Designing a minibinder for a Cas6 C-terminal domain-containing protein

The target, CRISPR associated protein Cas6 C-terminal domain-containing protein from Clostridioides difficile: MSRIKVSLVKESDIDSEEVVFNTLSPICIKDDIGKFLDIDSDNYVGELNYITDMVLKNYRGYGLKKELKFENISLKKIVVKEPMREFKQITNREYQFVNSYRGKFILRGDSEDLNDIYRLGIGFKRGQGFGNIEAVSGR

The starting binder, 73 residues long: QPPVMTLEADNPDDAFLARMGLMIAHMKGYSEKDVSFGGNLVKVGDKIYSKDEAFRLFRKFKLETNYSVTTEQ

This is the structural model for those sequences.
């Protein structure tokens, strides 16, 4: 069994318009009616851009400088079963199923945007541990 | 960049806890010897954090420092 080495290092800023990211936790994208999208949905990249624009606006006061282009490398679907404390009190269902993805992907865009995305995480449910990513290339 | 601190974990779930522990330790002035983790808990110094609490702090601290936590096998 290989052990996993976990290291704290001083990071370099992202200084590229194209970055290969690896997920450290699953990413999920939700549409305007609350559906967690499959990656092959026609609106996946559009919804990715929408949430990212809003996250950046909330963080720095302005959204994406340039539309993100997304390319799947090795993302695999994982359905996360998540407890719904407030929903449980209203209904007899205790869980929500979150279609999400883990693996590697490419984002292309403005380097300032990509650097902030790297630090903030990607997609929905970032406060619940989703969307944590690391840069594999593009530094 | 040579690592400032390192920990080892036996599986990805514990590695995630360790990542959060290292960042919290860094920002609070501890070393890796003051970090323990497991069972969805992270201890740094004399404080014990749930996985959710540790992750919230990790995200906050990641924005406040030019350090990051990486993994390799």
């Amino acid at each position: 069994m290989s052990r996993i080495k976990v290291s704290l290092v001083k990071e370099s800023d992202i200084d590229s318009e194209e970055v290969v990211f690896n997920t450290l936790s699953p990413i999920c994208i939700k549409d305007d009616i609350g559906k967690f999208l499959d990656i092959d949905s026609d609106n996946y990249v559009g919804e990715l851009n929408y949430i990212t624009d809003m996250v950046l606006k909330n963080y720095r006061g302005y959204g994406l400088k340039k539309e993100l282009k997304f390319e799947n490398i090795s993302l695999k679907k994982i359905v996360v079963k998540e407890p719904m404390r407030e929903f449980k009190q209203i209904t007899n269902r205790e869980y929500q199923f979150v279609n999400s993805y883990r693996g590697k992907f490419i984002l292309r865009g403005d380097s300032e945007d990509l650097n902030d995305i790297y630090r903030l995480g990607i997609g929905f449910k970032r406060g619940q541990g989703f969307g944590n990513i690391e840069a594999v290339s593009g530094r | 960049q040579p690592p400032v601190m390192t920990l080892e974990a036996d599986n990805p779930d514990d590695a995630f806890l360790a990542r959060m522990g290292l960042m919290i330790a860094h920002m609070k002035g501890y070393s890796e010897k003051d970090v323990s983790f497991g069972g969805n808990l992270v201890k740094v110094g004399d404080k014990i954090y749930s996985k959710d609490e540790a992750f919230r702090l990790f995200r906050k601290f990641k924005l406040e420092t030019n350090y990051s936590v990486t993994t390799e096998q």

The site centers on a target strand running from I4 to K10, which pairs with the binder's first and last strands. Binder helix 1 lies against target I4, V6 and L24, while helix 2 meets target Y118 to L120 and the loop around R126 to N132. Every structure and change in binding here is predicted, not measured. Each trial modifies the parent, the best design so far.

1. Problem: Binder N11, in a loop, grazes target I4, and L22, in helix 1, packs against target V6 and S7. Could N11->F + L22->F give a tighter hold? Solution: No, the predicted hold is looser, and the parent stays. The variant has no reliable pose. A rigid ring at 22 might crowd the target strand, but neither substitution can be blamed alone.

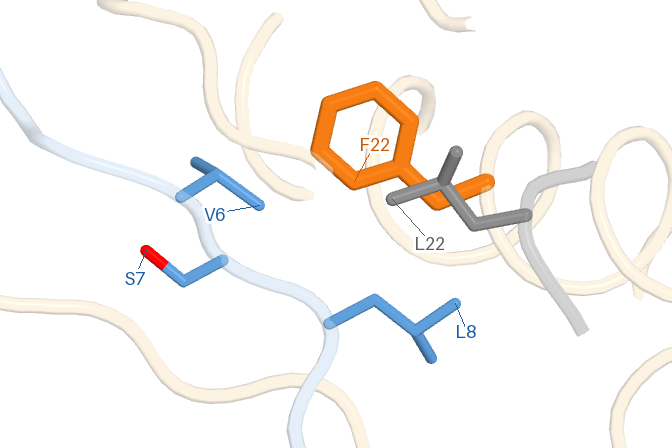
Binder L22->F beside target V6, S7 and L8, with the old side chain gray, the new one orange and target residues blue. Throughout, dashed lines are the polar contacts of just the one model drawn; only those that persist from model to model count as bonds in the text.

2. Problem: Binder E64, in helix 2, has no lasting contact with the target. Would E64->K hurt the binder's grip? Solution: No, predicted binding holds about steady, and the parent is unchanged. The charge here may matter little, though the variant's placement is too uncertain to confirm that.

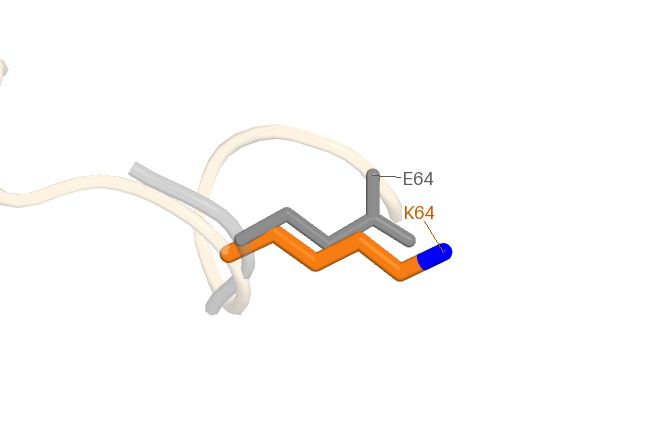
Binder E64->K, with no target residue near enough to draw.

3. Problem: Binder F55, in helix 2, rests on target G129 and N132. Binder S68, in the last strand, pairs with the backbone of target V9 and touches E11. Verdict on F55->N + S68->R? Solution: Predicted to be beneficial, so this becomes the parent. N55 hydrogen-bonds to the backbone of target R126 and G127, suggesting that a small amide suits this loop. R68 keeps the pairing and E11 contact and reaches target Y118 and the like-charged R139. Binder R19 also gains a hydrogen bond to the backbone of target L24. The substitutions' separate contributions are unknown.

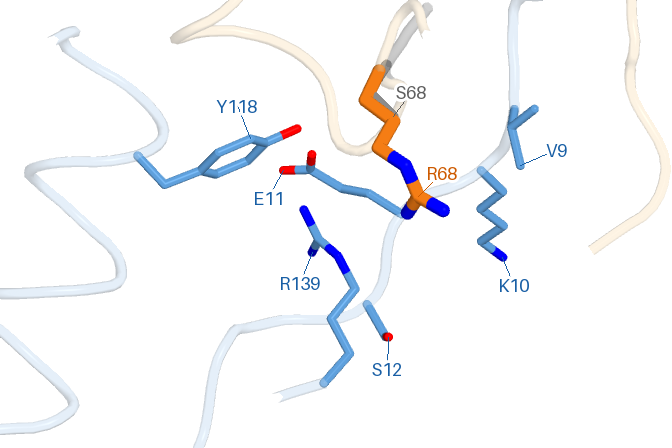
Binder S68->R with target V9, K10, E11, S12, Y118 and R139.

4. Problem: Binder N66, in the loop before the last strand, shares a backbone hydrogen bond with target E11. What does N66->P do to affinity? Solution: It leaves predicted affinity about the same and is not adopted. P66 retains the bond, presumably through its carbonyl, since proline has no backbone NH. It also packs against target K10, perhaps offsetting hydrogen bonds lost by binder T6 and R59.

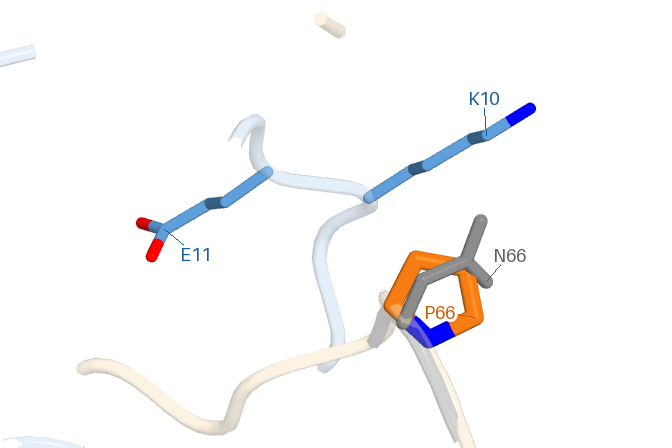
Binder N66->P beside target K10 and E11.

5. Problem: Binder R19, in helix 1, lies against target V6 and L24 and hydrogen-bonds to the latter's backbone. Could R19->K tighten the hold? Solution: No, the predicted hold is far looser, and the parent stands. No dependable pose emerges. Lysine may still bring a long, charged side chain against hydrophobic residues while lacking the guanidinium hydrogen bonding that could partly compensate.

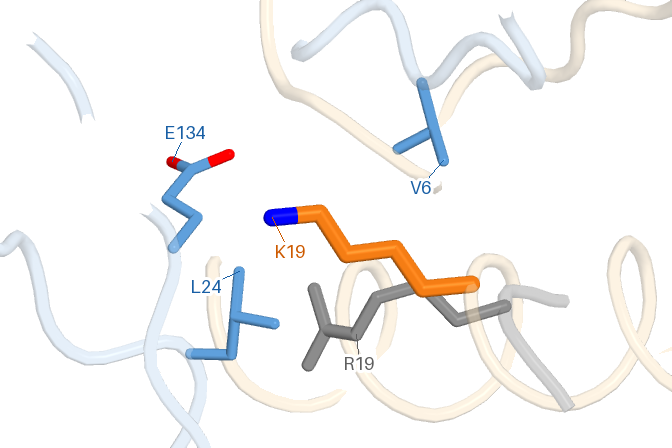
Binder R19->K near target V6, L24 and E134.

6. Problem: Binder A9, in the first strand, pairs with the backbone of target I4. Would A9->Q hurt the grip? Solution: Yes, it is predicted to weaken binding and is dropped. Q9 loses the pairing and only brushes target S2. Binder P3 replaces V4 and M5 as the backbone partner of target L8, suggesting that the larger side chain pushes the strand out of register.

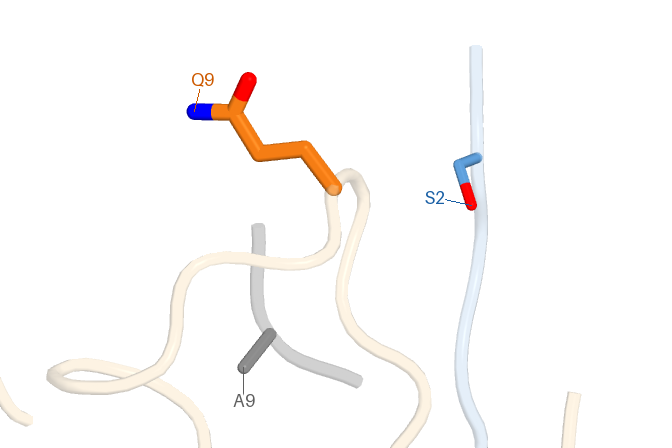
Binder A9->Q near target S2, with the old binder laid onto the new pose.

7. Problem: The parent still has A9 paired with target I4. Verdict on A9->K? Solution: Detrimental in the prediction, so alanine stays. This variant cannot be placed with confidence. Glutamine and lysine both fare worse, which points to limited room, and lysine might also be repelled by target R3.

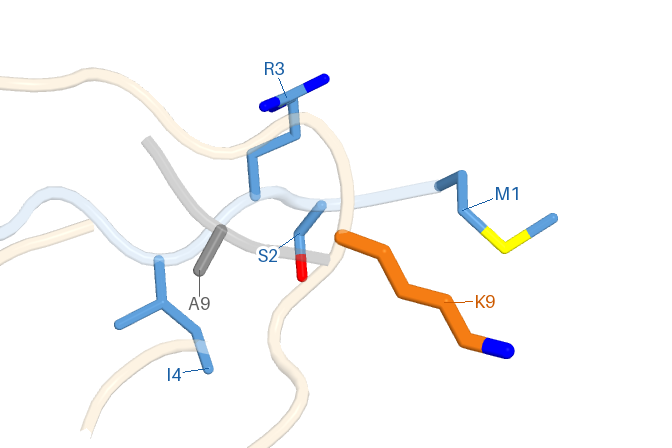
Binder A9->K near target M1, S2, R3 and I4, with the variant laid onto the parent's pose.

8. Problem: Binder L63, in helix 2, packs against target Y59, R119 and L120, and its backbone hydrogen-bonds to R119. What does L63->D do to affinity? Solution: It lowers predicted affinity and is set aside. There is no trustworthy pose to inspect. A short, charged aspartate probably cannot cover this largely hydrophobic patch, even with an arginine nearby.

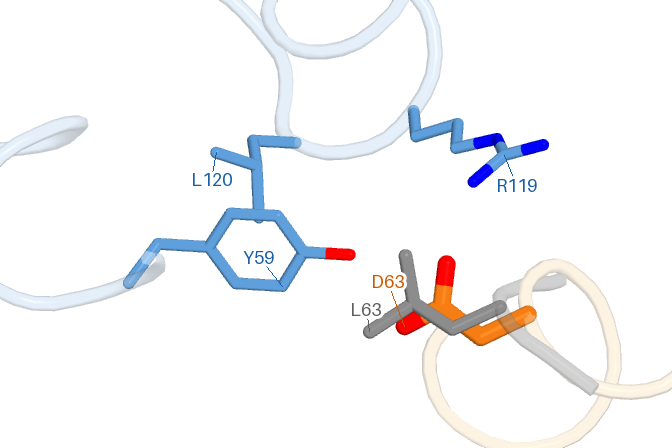
Binder L63->D with target Y59, R119 and L120.

9. Problem: Binder F58, in helix 2, sits against target N132. Could F58->Y tighten the hold? Solution: No, the predicted hold stays similar, and F58 remains. Y58 makes only glancing contact with target N132. Its hydroxyl gains no hydrogen bond to the target, so it seems to add little.

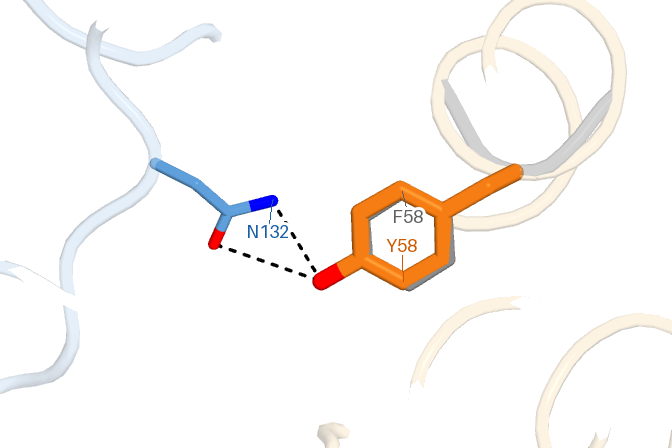
Binder F58->Y beside target N132.

10. Problem: Binder D52, in helix 2, makes no consistent target contact. Would D52->R hurt the grip? Solution: No, it is predicted to improve it, giving a new parent. R52 lightly touches target E86, G127 and Q128, and binder T70 gains packing on target V9. Swapping a negative charge for a positive one near target E86 may help, but such faint contacts leave the explanation uncertain.

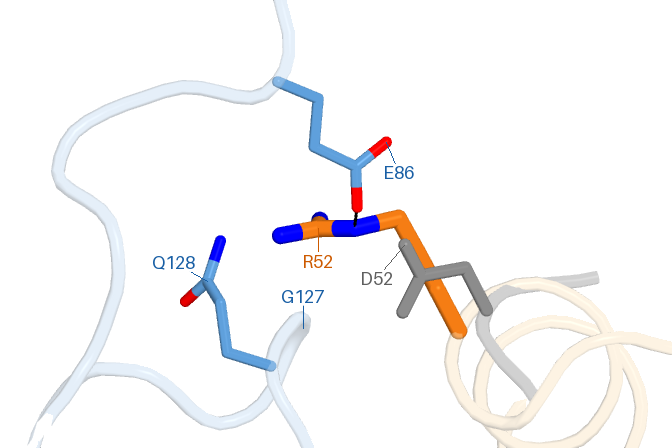
Binder D52->R near target E86, G127 and Q128.

11. Problem: Binder K62, in helix 2, lies along target Y118 and R119. It hydrogen-bonds to the backbone of Y118, while its own backbone bonds to R119. Verdict on K62->L? Solution: Predicted to be detrimental, so lysine stays. L62 keeps only the bond to target R119. Lysine probably fits because its long stem supplies packing and its amine reaches a backbone carbonyl, a combination leucine cannot offer.

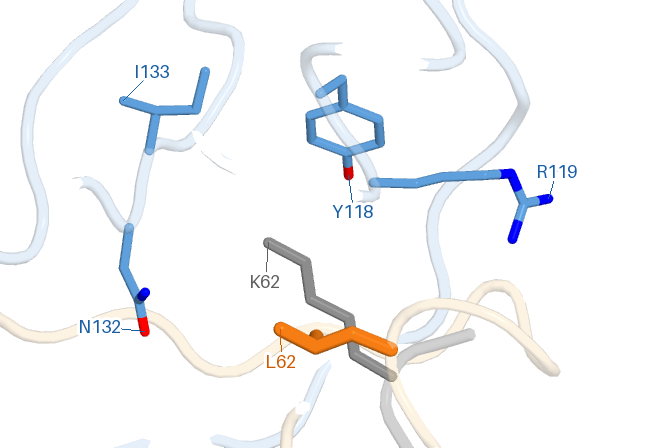
Binder K62->L with target Y118, R119, N132 and I133.

12. Problem: Binder V4, in the first strand, both pairs with and packs against target L8. What does V4->L do to affinity? Solution: It raises predicted affinity and is carried forward. L4 keeps both interactions, and the longer side chain may cover target L8 better. Nearby, binder P3 and T6 gain packing on target S7, though T6 gives up its hydrogen bond there. These mixed shifts do not settle the cause.

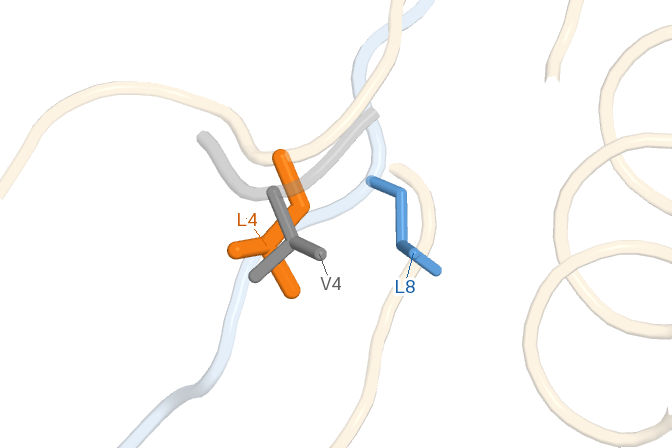
Binder V4->L beside target L8.

13. Problem: Binder R68 pairs with target V9, packs against E11 and Y118, and now lies near the like-charged target R119. Could R68->I tighten the hold? Solution: No, the predicted hold is much looser, and R68 is retained. I68 preserves the pairing and packing and adds contact with target V9, so the contacts do not explain so large a drop. A polar or positive side chain may simply suit the acidic target E11 better.

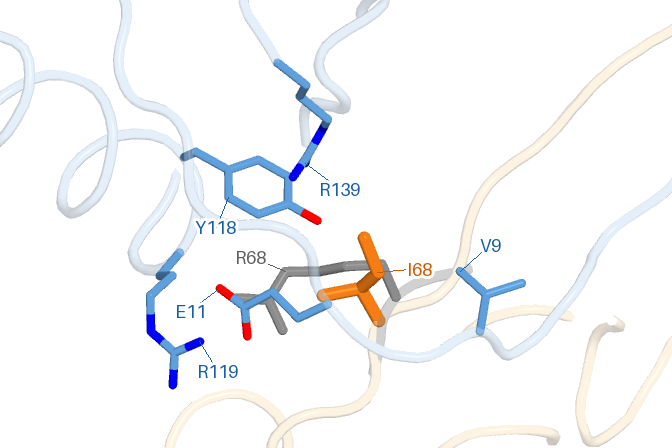
Binder R68->I with target V9, E11, Y118, R119 and R139.

14. Problem: Binder N11 sits in its loop, just skimming target I4. Would N11->D hurt the grip? Solution: No, binding is expected to hold steady, and the parent is kept. D11 skims the same residue and forms no salt bridge with the target, so the added charge appears to go unused.

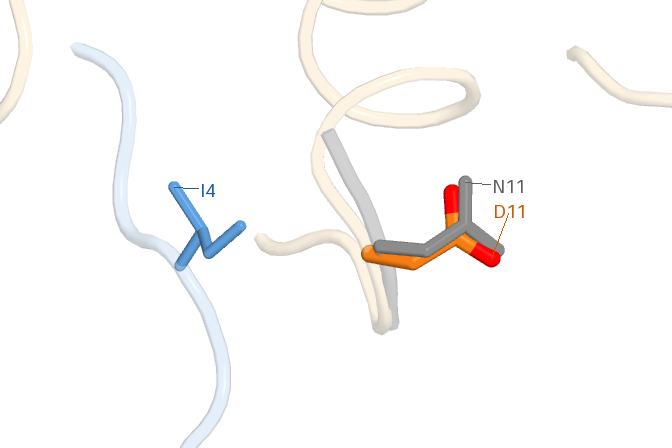
Binder N11->D near target I4.

15. Problem: Binder R52 now lies near the like-charged target R85, while L63 covers target Y59, R119 and L120. Verdict on R52->S + L63->E? Solution: Strongly detrimental in the prediction, and neither is kept. S52 has no stable target contact, and E63 holds on to target L120 alone. Lost hydrophobic packing would agree with the L63->D trial, but removing the previously favored R52 may contribute too.

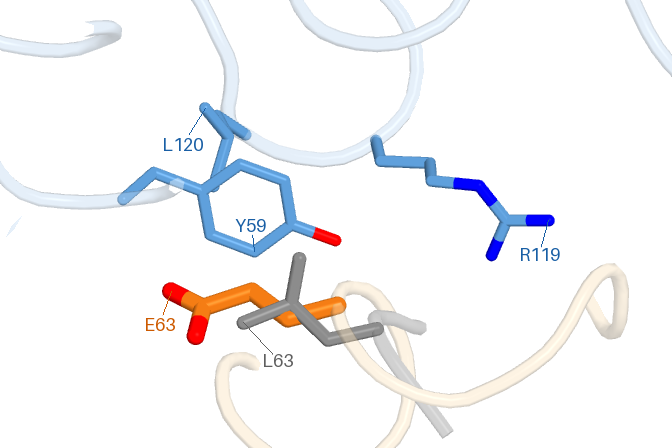
Binder L63->E with target Y59, R119 and L120.

16. Problem: Binder R19 still packs against target V6 and L24, though its hydrogen bond is absent in this parent. What does R19->A do to affinity? Solution: It raises predicted affinity greatly and is adopted. A19 hardly touches target V6, but its helix neighbors gain packing, A18 on target V6 and both L22 and M23 on target L8. Removing a bulky, charged side chain probably lets helix 1 settle against the target strand. Lysine, still long and charged, would offer no such relief.

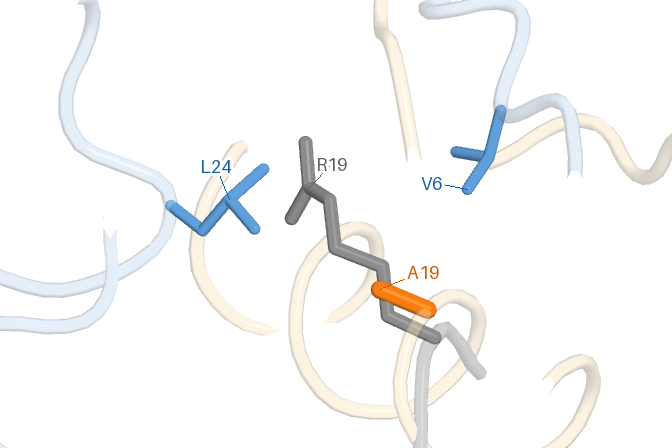
Binder R19->A near target V6 and L24.

The best design overall carries V4->L + R19->A + D52->R + F55->N + S68->R. It is predicted to bind far better than the starting binder, with a confidently modelled interface.

Its sequence: QPPLMTLEADNPDDAFLAAMGLMIAHMKGYSEKDVSFGGNLVKVGDKIYSKREANRLFRKFKLETNYRVTTEQ

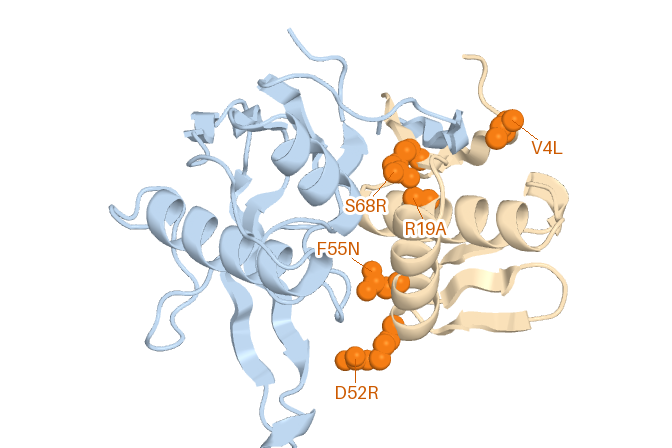
The whole final complex, with the target pale blue, the binder pale orange and side chains that differ from the start as orange spheres.

For this target, the predictions favor a binder that pairs backbone to backbone with the target's I4 to E11 stretch, through binder positions 4, 5, 7 and 9 in one strand and 66, 68, 70 and 72 in and just before another. Leucine at 4 and alanine at 9 are preferred, while glutamine and lysine at 9 are best avoided. At 68, arginine is favored well above isoleucine.

In helix 1, the predictions favor a small side chain at 19, with lysine especially poor there. The binder's hydrophobic A18, L22 and M23 then meet target V6 and L8, and F16 rests on target L24. Nearby, binder E8 and D10 form salt bridges with target R3, and binder D13 with target R102.

In helix 2, they favor lysine at 62 to reach the target backbone, and leucine instead of an acid at 63 to cover target Y59 and L120. Arginine is preferred to aspartate at 52. Asparagine at 55 hydrogen-bonds to the target's R126 loop, although its benefit is seen only together with R68. Aspartate at 11, tyrosine at 58, lysine at 64 and proline at 66 make little predicted difference.